The target is a bacterial periplasmic or secreted lipoprotein.

Target sequence: MERLRSANGKEVLRKLKKAGFEIVRIKGSAHYLRHPQTKRFTSVHIHGNKDIPVSLLHKIIVHQAGLKIKDFNEL

Starting antibody Fv, numbered sequentially along each chain: VH: QVQLQQSGPELVRPGVSVKISCKGSGYSTNFYQMHWVKQSHAKSLEWIGVFFLFDGVSNYNQKFKGRATMTVDKSSSTAYMELARLTSEDSAIYYCARKDSDDDDDVDRLYWGQGTSVTVSS VL: DIVLTQSPASLAVSLGQRATISCRASESLLERGVNFLNWFQQKPGQPPKLLISAASNLESGVPARFIGSGSGTDFSLNIHPVEEDDTAMYFCQQTDKIKRTFGGGTKLEIK

Here is the predicted structure of the unmutated complex.
Amino acid sequence: MERLRSANGKEVLRKLKKAGFEIVRIKGSAHYLRHPQTKRFTSVHIHGNKDIPVSLLHKIIVHQAGLKIKDFNEL
Amino acid sequence: QVQLQQSGPELVRPGVSVKISCKGSGYSTNFYQMHWVKQSHAKSLEWIGVFFLFDGVSNYNQKFKGRATMTVDKSSSTAYMELARLTSEDSAIYYCARKDSDDDDDVDRLYWGQGTSVTVSS
Amino acid sequence: DIVLTQSPASLAVSLGQRATISCRASESLLERGVNFLNWFQQKPGQPPKLLISAASNLESGVPARFIGSGSGTDFSLNIHPVEEDDTAMYFCQQTDKIKRTFGGGTKLEIK
Repeated sequence: MERLRSANGKEVLRKLKKAGFEIVRIKGSAHYLRHPQTKRFTSVHIHGNKDIPVSLLHKIIVHQAGLKIKDFNEL
Repeated sequence: QVQLQQSGPELVRPGVSVKISCKGSGYSTNFYQMHWVKQSHAKSLEWIGVFFLFDGVSNYNQKFKGRATMTVDKSSSTAYMELARLTSEDSAIYYCARKDSDDDDDVDRLYWGQGTSVTVSS
Repeated sequence: DIVLTQSPASLAVSLGQRATISCRASESLLERGVNFLNWFQQKPGQPPKLLISAASNLESGVPARFIGSGSGTDFSLNIHPVEEDDTAMYFCQQTDKIKRTFGGGTKLEIK
């Protein structure tokens, strides 16, 4: 029973890239990423240092990116 | 600045193995993909495989699976690709290419080694 | 495997003119509005250099006279104006599948 640690958009982007996701498009603040192995897509908006709401973070990391909460927290 | 230094040229006989090294210097990271690419006779490029350092997962081009083995020594920042049971068709230049997913900048950087020439002659 | 067919195999272009290189994929490289097609330049004795990613994204430090276009299965690299430094082999590469494949290459010469 591990919960997602809070993170801002830059921090999420960094962790997704460390997990093997590649930036495939940037439009405004939106950064779109795909993992070359799993072919999963996710996106994150960069808005300074503001933390992403937990429900949105869960969607980005767990549902879209398919990462385990533990792995994301440890990145 | 990241630089990839590959081991020197190899002249070998058919049936043996070769192990090519690719040593990274400069920026240190444990979060990259290491690709290996074969270029036969200054023309066609063939992808051999990729190693994801983050989770240790590798994917091989089926043509090379069972003959090629990719490994990484984290302590020396050196990647290796070993190719077994060489034939004349394996005479080529072999490249390592590292795709870093470093830090919070918006750039996925790609670095290439200088290439390692392998000549298989009887 | 996704097969990439480049044309022409070679071309000679006068200094200052336009060079056009075509790359056709055996299946669509378009996913969610992104084309997973790269262009590489390779000068003699050097490793490949990435010029363009995602069909049209110019890589940092690459001159704006390199223009990638196309979508789905049909892609092109245009070089205008062509300069002497552009003498090289050019390859397209698909990254839609984990198994990367390359086009057969196009040799560009300045006449």

All structures and effects described here were computed from models of the binding interface, not measured.

## Step 1: light R32G

The predicted effect of light R32G, in CDR-L1, was negative. Arg32 had rested against target Phe41, and with glycine the complex could not be modelled reliably. Losing the side chain probably removed that packing and may have loosened the loop. The starting sequence remained the working design.

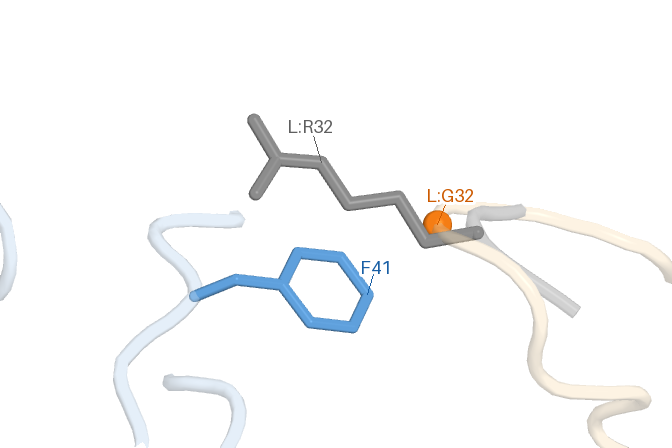
Light R32G beside target Phe41, with the old side chain in gray, the new one in orange and target residues in blue. Here and below, any dashes link polar atoms that lie close in one sampled model; the text counts only contacts that most of the models share.

## Step 2: heavy Q33K

Heavy Q33K, in CDR-H1, was expected to reduce affinity sharply. Gln33 had hydrogen-bonded to target Glu22, whereas the lysine variant gave no trustworthy binding arrangement. Lysine looks like a natural partner for glutamate, but the shape and hydrogen bonding of the neutral amide may have mattered more than charge. Glutamine stayed.

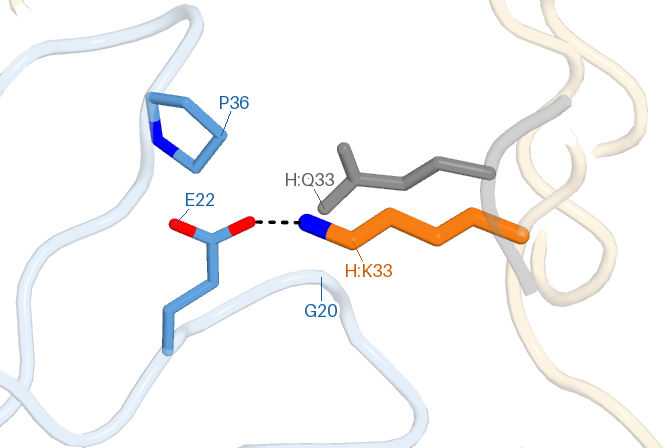
Heavy Q33K with target Gly20, Glu22 and Pro36.

## Step 3: heavy D108N

Heavy D108N, in CDR-H3, was expected to enhance affinity. Asp108 had formed a salt bridge with target Lys17 and a hydrogen bond to the backbone of target Ile23. Asparagine kept only the hydrogen bond. One plausible reading is that a neutral amide sat more comfortably in this very acidic loop, close to target Glu22. This became the working design.

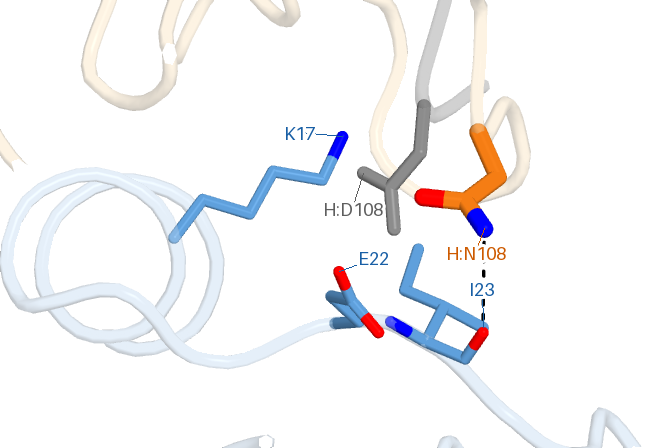
Heavy D108N with target Lys17, Glu22 and Ile23.

## Step 4: heavy F54L + light D96Q

Together, heavy F54L + light D96Q were expected to hurt. In CDR-H2, Leu54 still touched target Ala19 and Leu75, as phenylalanine had. In CDR-L3, Gln96 made backbone hydrogen bonds with target Arg34 and Lys39 but lost the aspartate's salt bridges to them. The missing charge is a reasonable suspect, though the smaller leucine could also have contributed. Neither was kept.

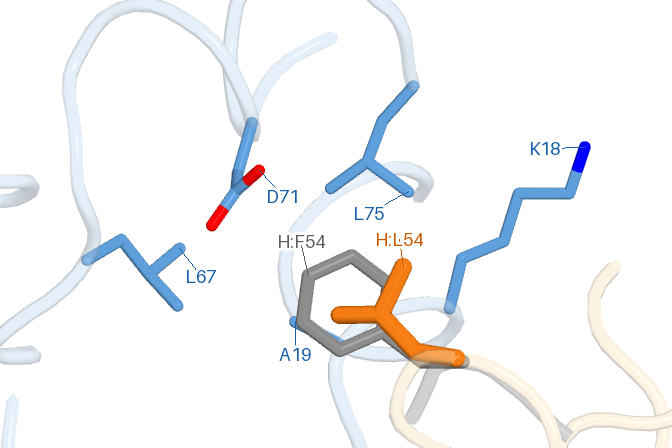
Heavy F54L with nearby target residues, including Ala19, Leu67 and Leu75.

## Step 5: heavy K99Y + light F36Y

For heavy K99Y + light F36Y, the predicted effect was positive. In CDR-H3, Lys99's salt bridge to target Glu22 gave way to a glancing tyrosine contact. In CDR-L1, Tyr36 stayed against target Val24 and Arg34 but no longer reached Phe41.

Elsewhere, heavy Phe54 gained contact with target Leu67, and heavy Asn108 with target Glu22 and Ile23, while light Glu31 and Asp96 lost their salt bridges to target Lys39. Better packing may have outweighed the lost charge pairs, but neither substitution could be credited alone. Both entered the working design.

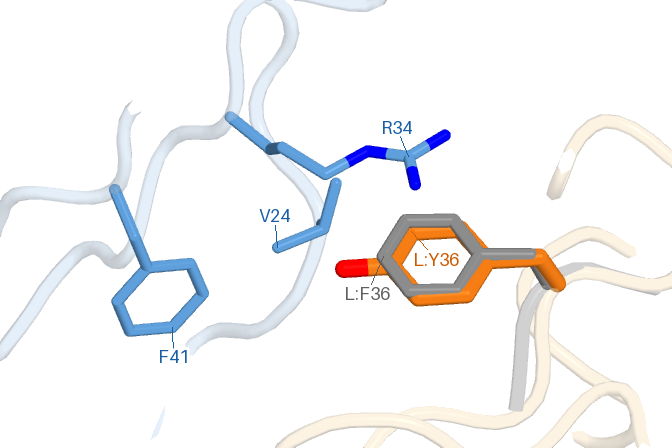
Light F36Y with target Val24, Arg34 and Phe41.

## Step 6: heavy Y99E + light Y36I

Heavy Y99E + light Y36I were expected to hurt badly. Neither new residue held a stable contact, and the antibody bound differently in the model. Glutamate at heavy 99 could have been repelled by target Glu22, and isoleucine at light 36 lacked the ring that had lain against target Val24 and Arg34. Both tyrosines were retained.

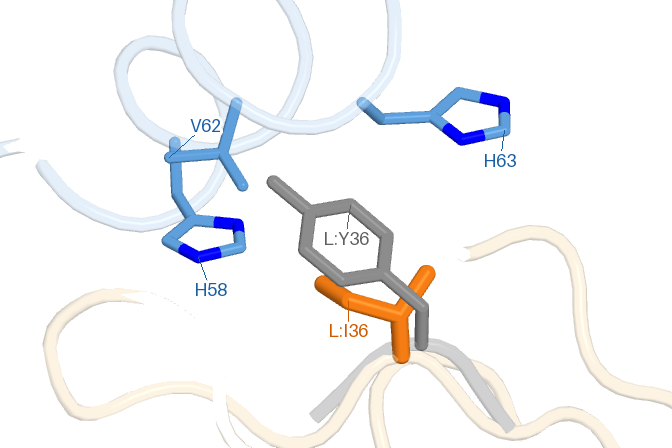
Light Y36I with target His58, Val62 and His63, the old binder superimposed on the new pose.

## Step 7: heavy S101D

Heavy S101D, in CDR-H3, was expected to reduce affinity. Serine had brushed Arg14 and Lys18 on a target helix, while aspartate only grazed Arg14 and formed no salt bridge. These faint contacts explain little, although the loop may have been burdened by yet another negative charge. The substitution was dropped.

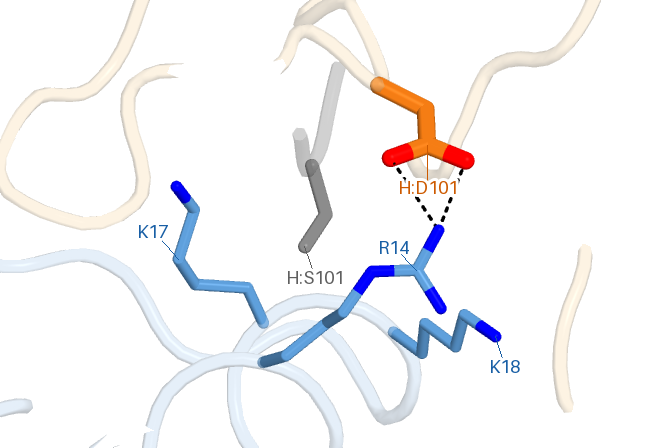
Heavy S101D with target Arg14, Lys17 and Lys18.

## Step 8: heavy N108M + light V34H

The predicted effect of heavy N108M + light V34H was strongly negative. Met108 lay against target Lys17, Glu22 and Ile23 but could not make asparagine's hydrogen bond to the Ile23 backbone. In CDR-L1, His34 added target Tyr32 and Phe41 to valine's contacts with Val24 and Arg25.

Meanwhile, heavy Phe52 slipped off target His35 and Gln37, and heavy Phe54 off target Leu67. The larger side chains may have disturbed the fit, or the lost hydrogen bond may have been decisive. The working design was unchanged.

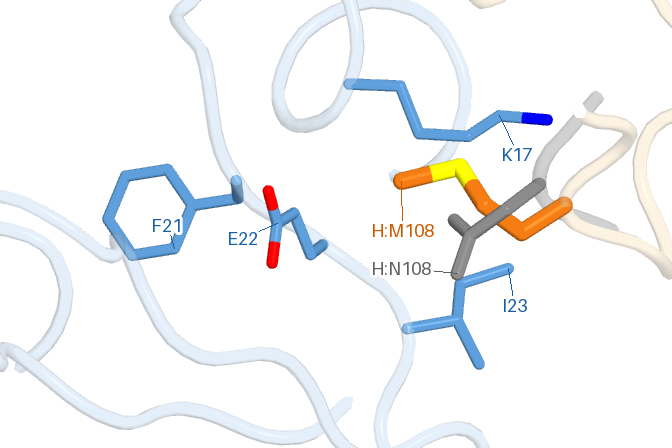
Heavy N108M with target Lys17, Phe21, Glu22 and Ile23.

## Step 9: heavy D55F + light V34I

Heavy D55F + light V34I were expected to help. Asp55, in CDR-H2, had made no lasting contact, whereas phenylalanine settled against target Ala19, Leu67 and Asp71. Its neighbour Phe54 gave up Ala19 and Leu67 and picked up target Glu74. Light Ile34 kept target Val24 and Arg25 and also reached Phe41.

An aromatic ring plausibly suited the partly hydrophobic patch better than an acid near target Asp71, though the pair alone could not establish that. Both were carried forward.

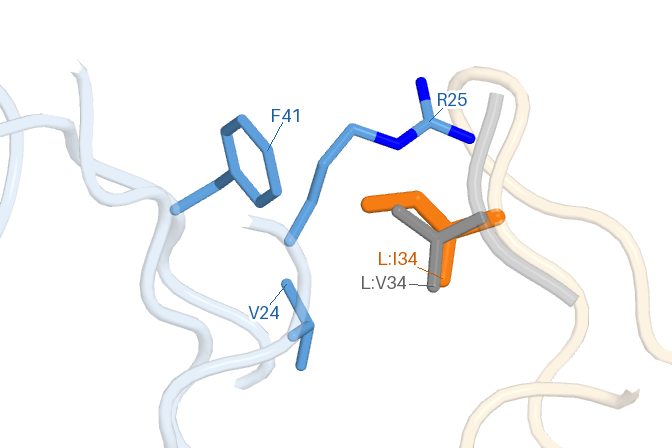
Light V34I with target Val24, Arg25 and Phe41.

## Step 10: heavy Y99G + light N57S

A large drop in affinity was predicted for heavy Y99G + light N57S. Tyr99 had only skimmed target Glu22, and Asn57, in CDR-L2, had only skimmed target Val24, yet the variant yielded no dependable complex. Such light contacts do not account for that. Perhaps the tyrosine supported CDR-H3 in a way glycine could not. Neither substitution was adopted.

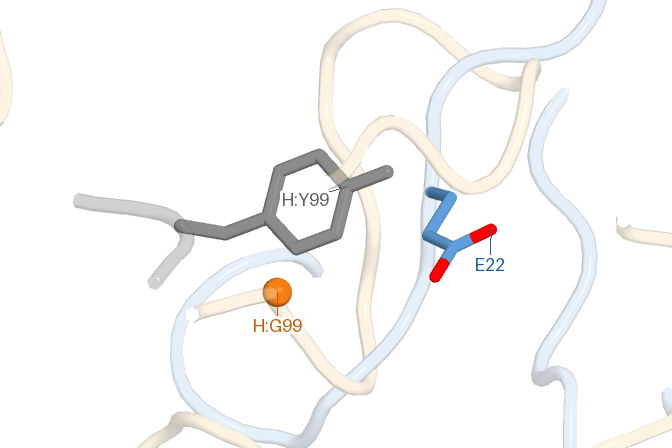
Heavy Y99G near target Glu22, the variant superimposed on the earlier design's pose.

## Step 11: heavy Y32S

Heavy Y32S, in CDR-H1, was expected to enhance affinity. Serine preserved tyrosine's contact with target Lys18 and added a hydrogen bond to the backbone of target Lys17. In CDR-H3, Asp103 and Asp105 gained salt bridges to Lys17, and Asp104 reached target Lys10. Removing the ring probably let the acidic loop settle against this basic helix. Ser32 joined the working design.

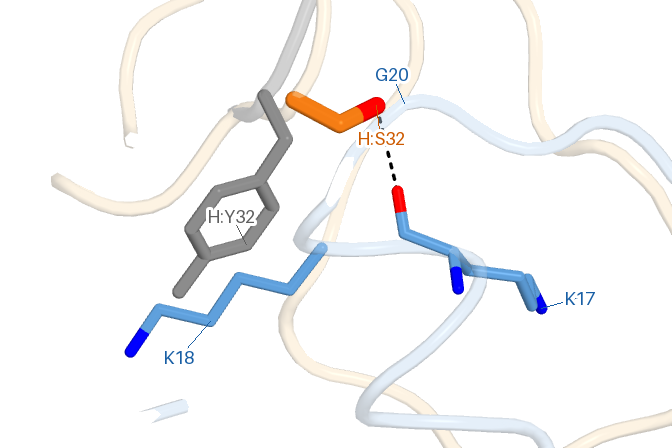
Heavy Y32S with target Lys17, Lys18 and Gly20.

## Step 12: heavy F52Y + light Y36R

With heavy F52Y + light Y36R, the predicted effect was heavily negative. Tyr52, in CDR-H2, kept target Gly20, His35 and Gln37 but lost Pro36. Light Arg36 formed a salt bridge with target Glu22, but left Val24 and put a positive charge beside target Arg34.

Light Lys97 also came close to target Lys39, and the salt bridges from heavy Asp103 to target Lys17 and from light Glu31 to target Lys39 were absent. Repulsion and poorer packing may both have contributed. The pair was discarded.

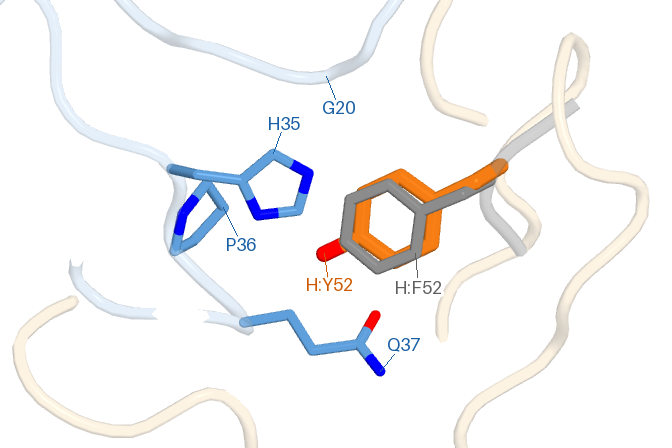
Heavy F52Y with target Gly20, His35, Pro36 and Gln37.

## Step 13: heavy F55Y + Y99T

Heavy F55Y + Y99T were expected to reduce affinity greatly. Phe55 had nestled against target Ala19, Leu67 and Asp71, and Tyr99 now lay against target Glu22. With both replaced, the antibody could not be placed with confidence. A hydroxyl might have fitted poorly at 55, or threonine might have been too short at 99. The working design stood.

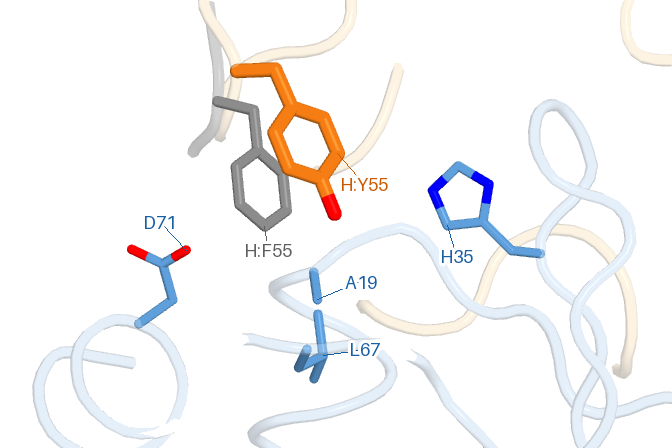
Heavy F55Y with target Ala19, His35, Leu67 and Asp71, the variant superimposed on the earlier design's pose.

## Step 14: heavy D106N

The predicted effect of heavy D106N, in CDR-H3, was essentially neutral. Aspartate's contact with target Ile26 was exchanged for a hydrogen bond to target His31, while heavy Asp103 lost its salt bridge to target Lys17 and heavy Asp104 left target Lys10. Gains and losses apparently balanced, and Asp106 stayed.

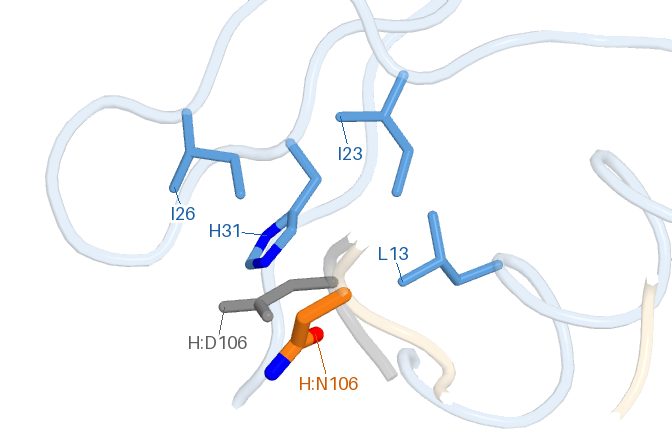
Heavy D106N with target Leu13, Ile23, Ile26 and His31.

## Step 15: heavy S32W

Heavy S32W was expected to hurt. Tryptophan touched target Lys17 and Lys18 but lost serine's backbone hydrogen bond. CDR-H3 suffered too: Ser101 left target Lys18, Asp104 left target Lys10, and Asp105 lost its salt bridge to target Lys17. As with the original tyrosine, a bulky ring seemed to keep the loop from the helix. Serine was retained.

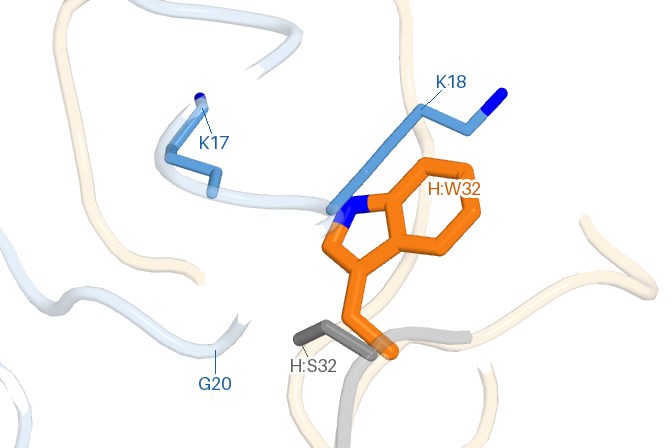
Heavy S32W with target Lys17, Lys18 and Gly20.

## Step 16: light I34V

Light I34V was expected to leave affinity about the same. Valine kept target Val24 but gave up Arg25 and Phe41. Since those contacts seemed dispensable here, heavy D55F was probably the main source of the gain in step 9. Isoleucine remained in the working design.

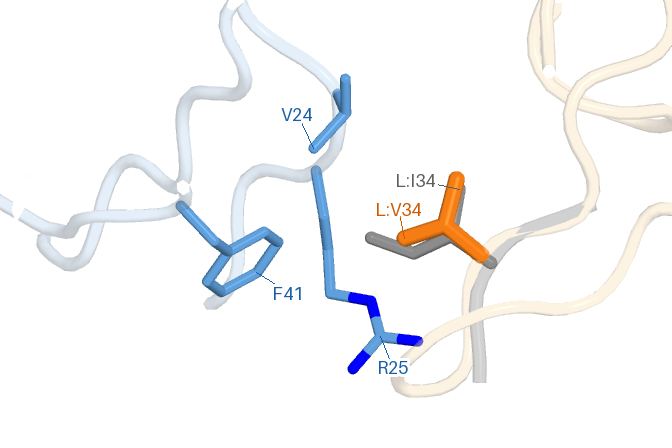
Light I34V with target Val24, Arg25 and Phe41.

## Step 17: light T95V

For light T95V, in CDR-L3, the predicted effect was negligible. Both residues hydrogen-bonded to target Arg34 through their backbone, which likely explains why a similarly shaped side chain was tolerated. Threonine stayed.

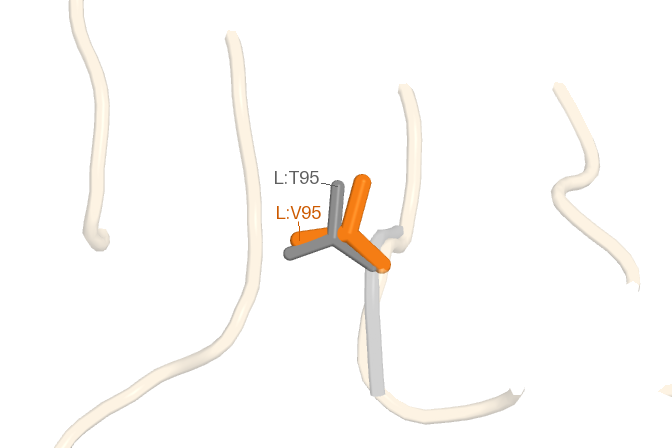
Close-up of light T95V, with no target residue near enough to be drawn.

## The resulting design and the target's preferences

The best design was the one from step 11, carrying heavy Y32S + D55F + K99Y + D108N and light V34I + F36Y. Its interface was modelled with confidence, and its predicted affinity was far better than at the start.

Final sequence: VH: QVQLQQSGPELVRPGVSVKISCKGSGYSTNFSQMHWVKQSHAKSLEWIGVFFLFFGVSNYNQKFKGRATMTVDKSSSTAYMELARLTSEDSAIYYCARYDSDDDDDVNRLYWGQGTSVTVSS VL: DIVLTQSPASLAVSLGQRATISCRASESLLERGINYLNWFQQKPGQPPKLLISAASNLESGVPARFIGSGSGTDFSLNIHPVEEDDTAMYFCQQTDKIKRTFGGGTKLEIK

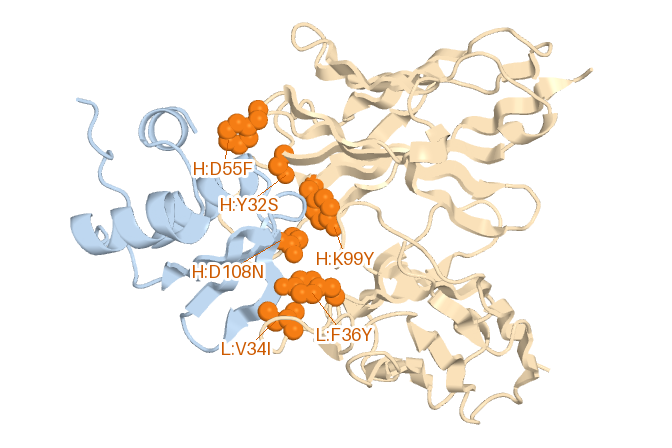
The whole final complex, with the target in pale blue, the binder in pale orange and side chains that differ from the start as orange spheres.

Along the target's Lys17 and Lys18 helix, the predictions favored a small hydrogen-bonding residue at heavy 32, with heavy Asp103 and Asp105 free to pair with Lys17. On the adjoining strand they favored neutral amides: heavy Gln33 for target Glu22, and heavy Asn108 for the target Ile23 backbone.

The favored packing was largely aromatic. Heavy Phe52 covered target Pro36 and its neighbours, and heavy Phe54 and Phe55 covered the patch around target Ala19, Leu67 and Leu75. Heavy Tyr99 lay by target Glu22, and light Tyr36 against target Val24 and Arg34. Light Glu31 and Asp96 supplied acidic partners for target Arg34 and Lys39, while light Arg32 rested on target Phe41. Light 34, light 95 and heavy 106 tolerated conservative substitutions.

The predictions argued against large rings at heavy 32, lysine at heavy 33, acid at heavy 101 and glycine at light 32. Small or acidic residues at heavy 99 and a positive charge beside target Arg34 also fared poorly, though only tested in pairs. Overall, shape and well-placed hydrogen bonds appeared to be better guides than simply adding opposite charges.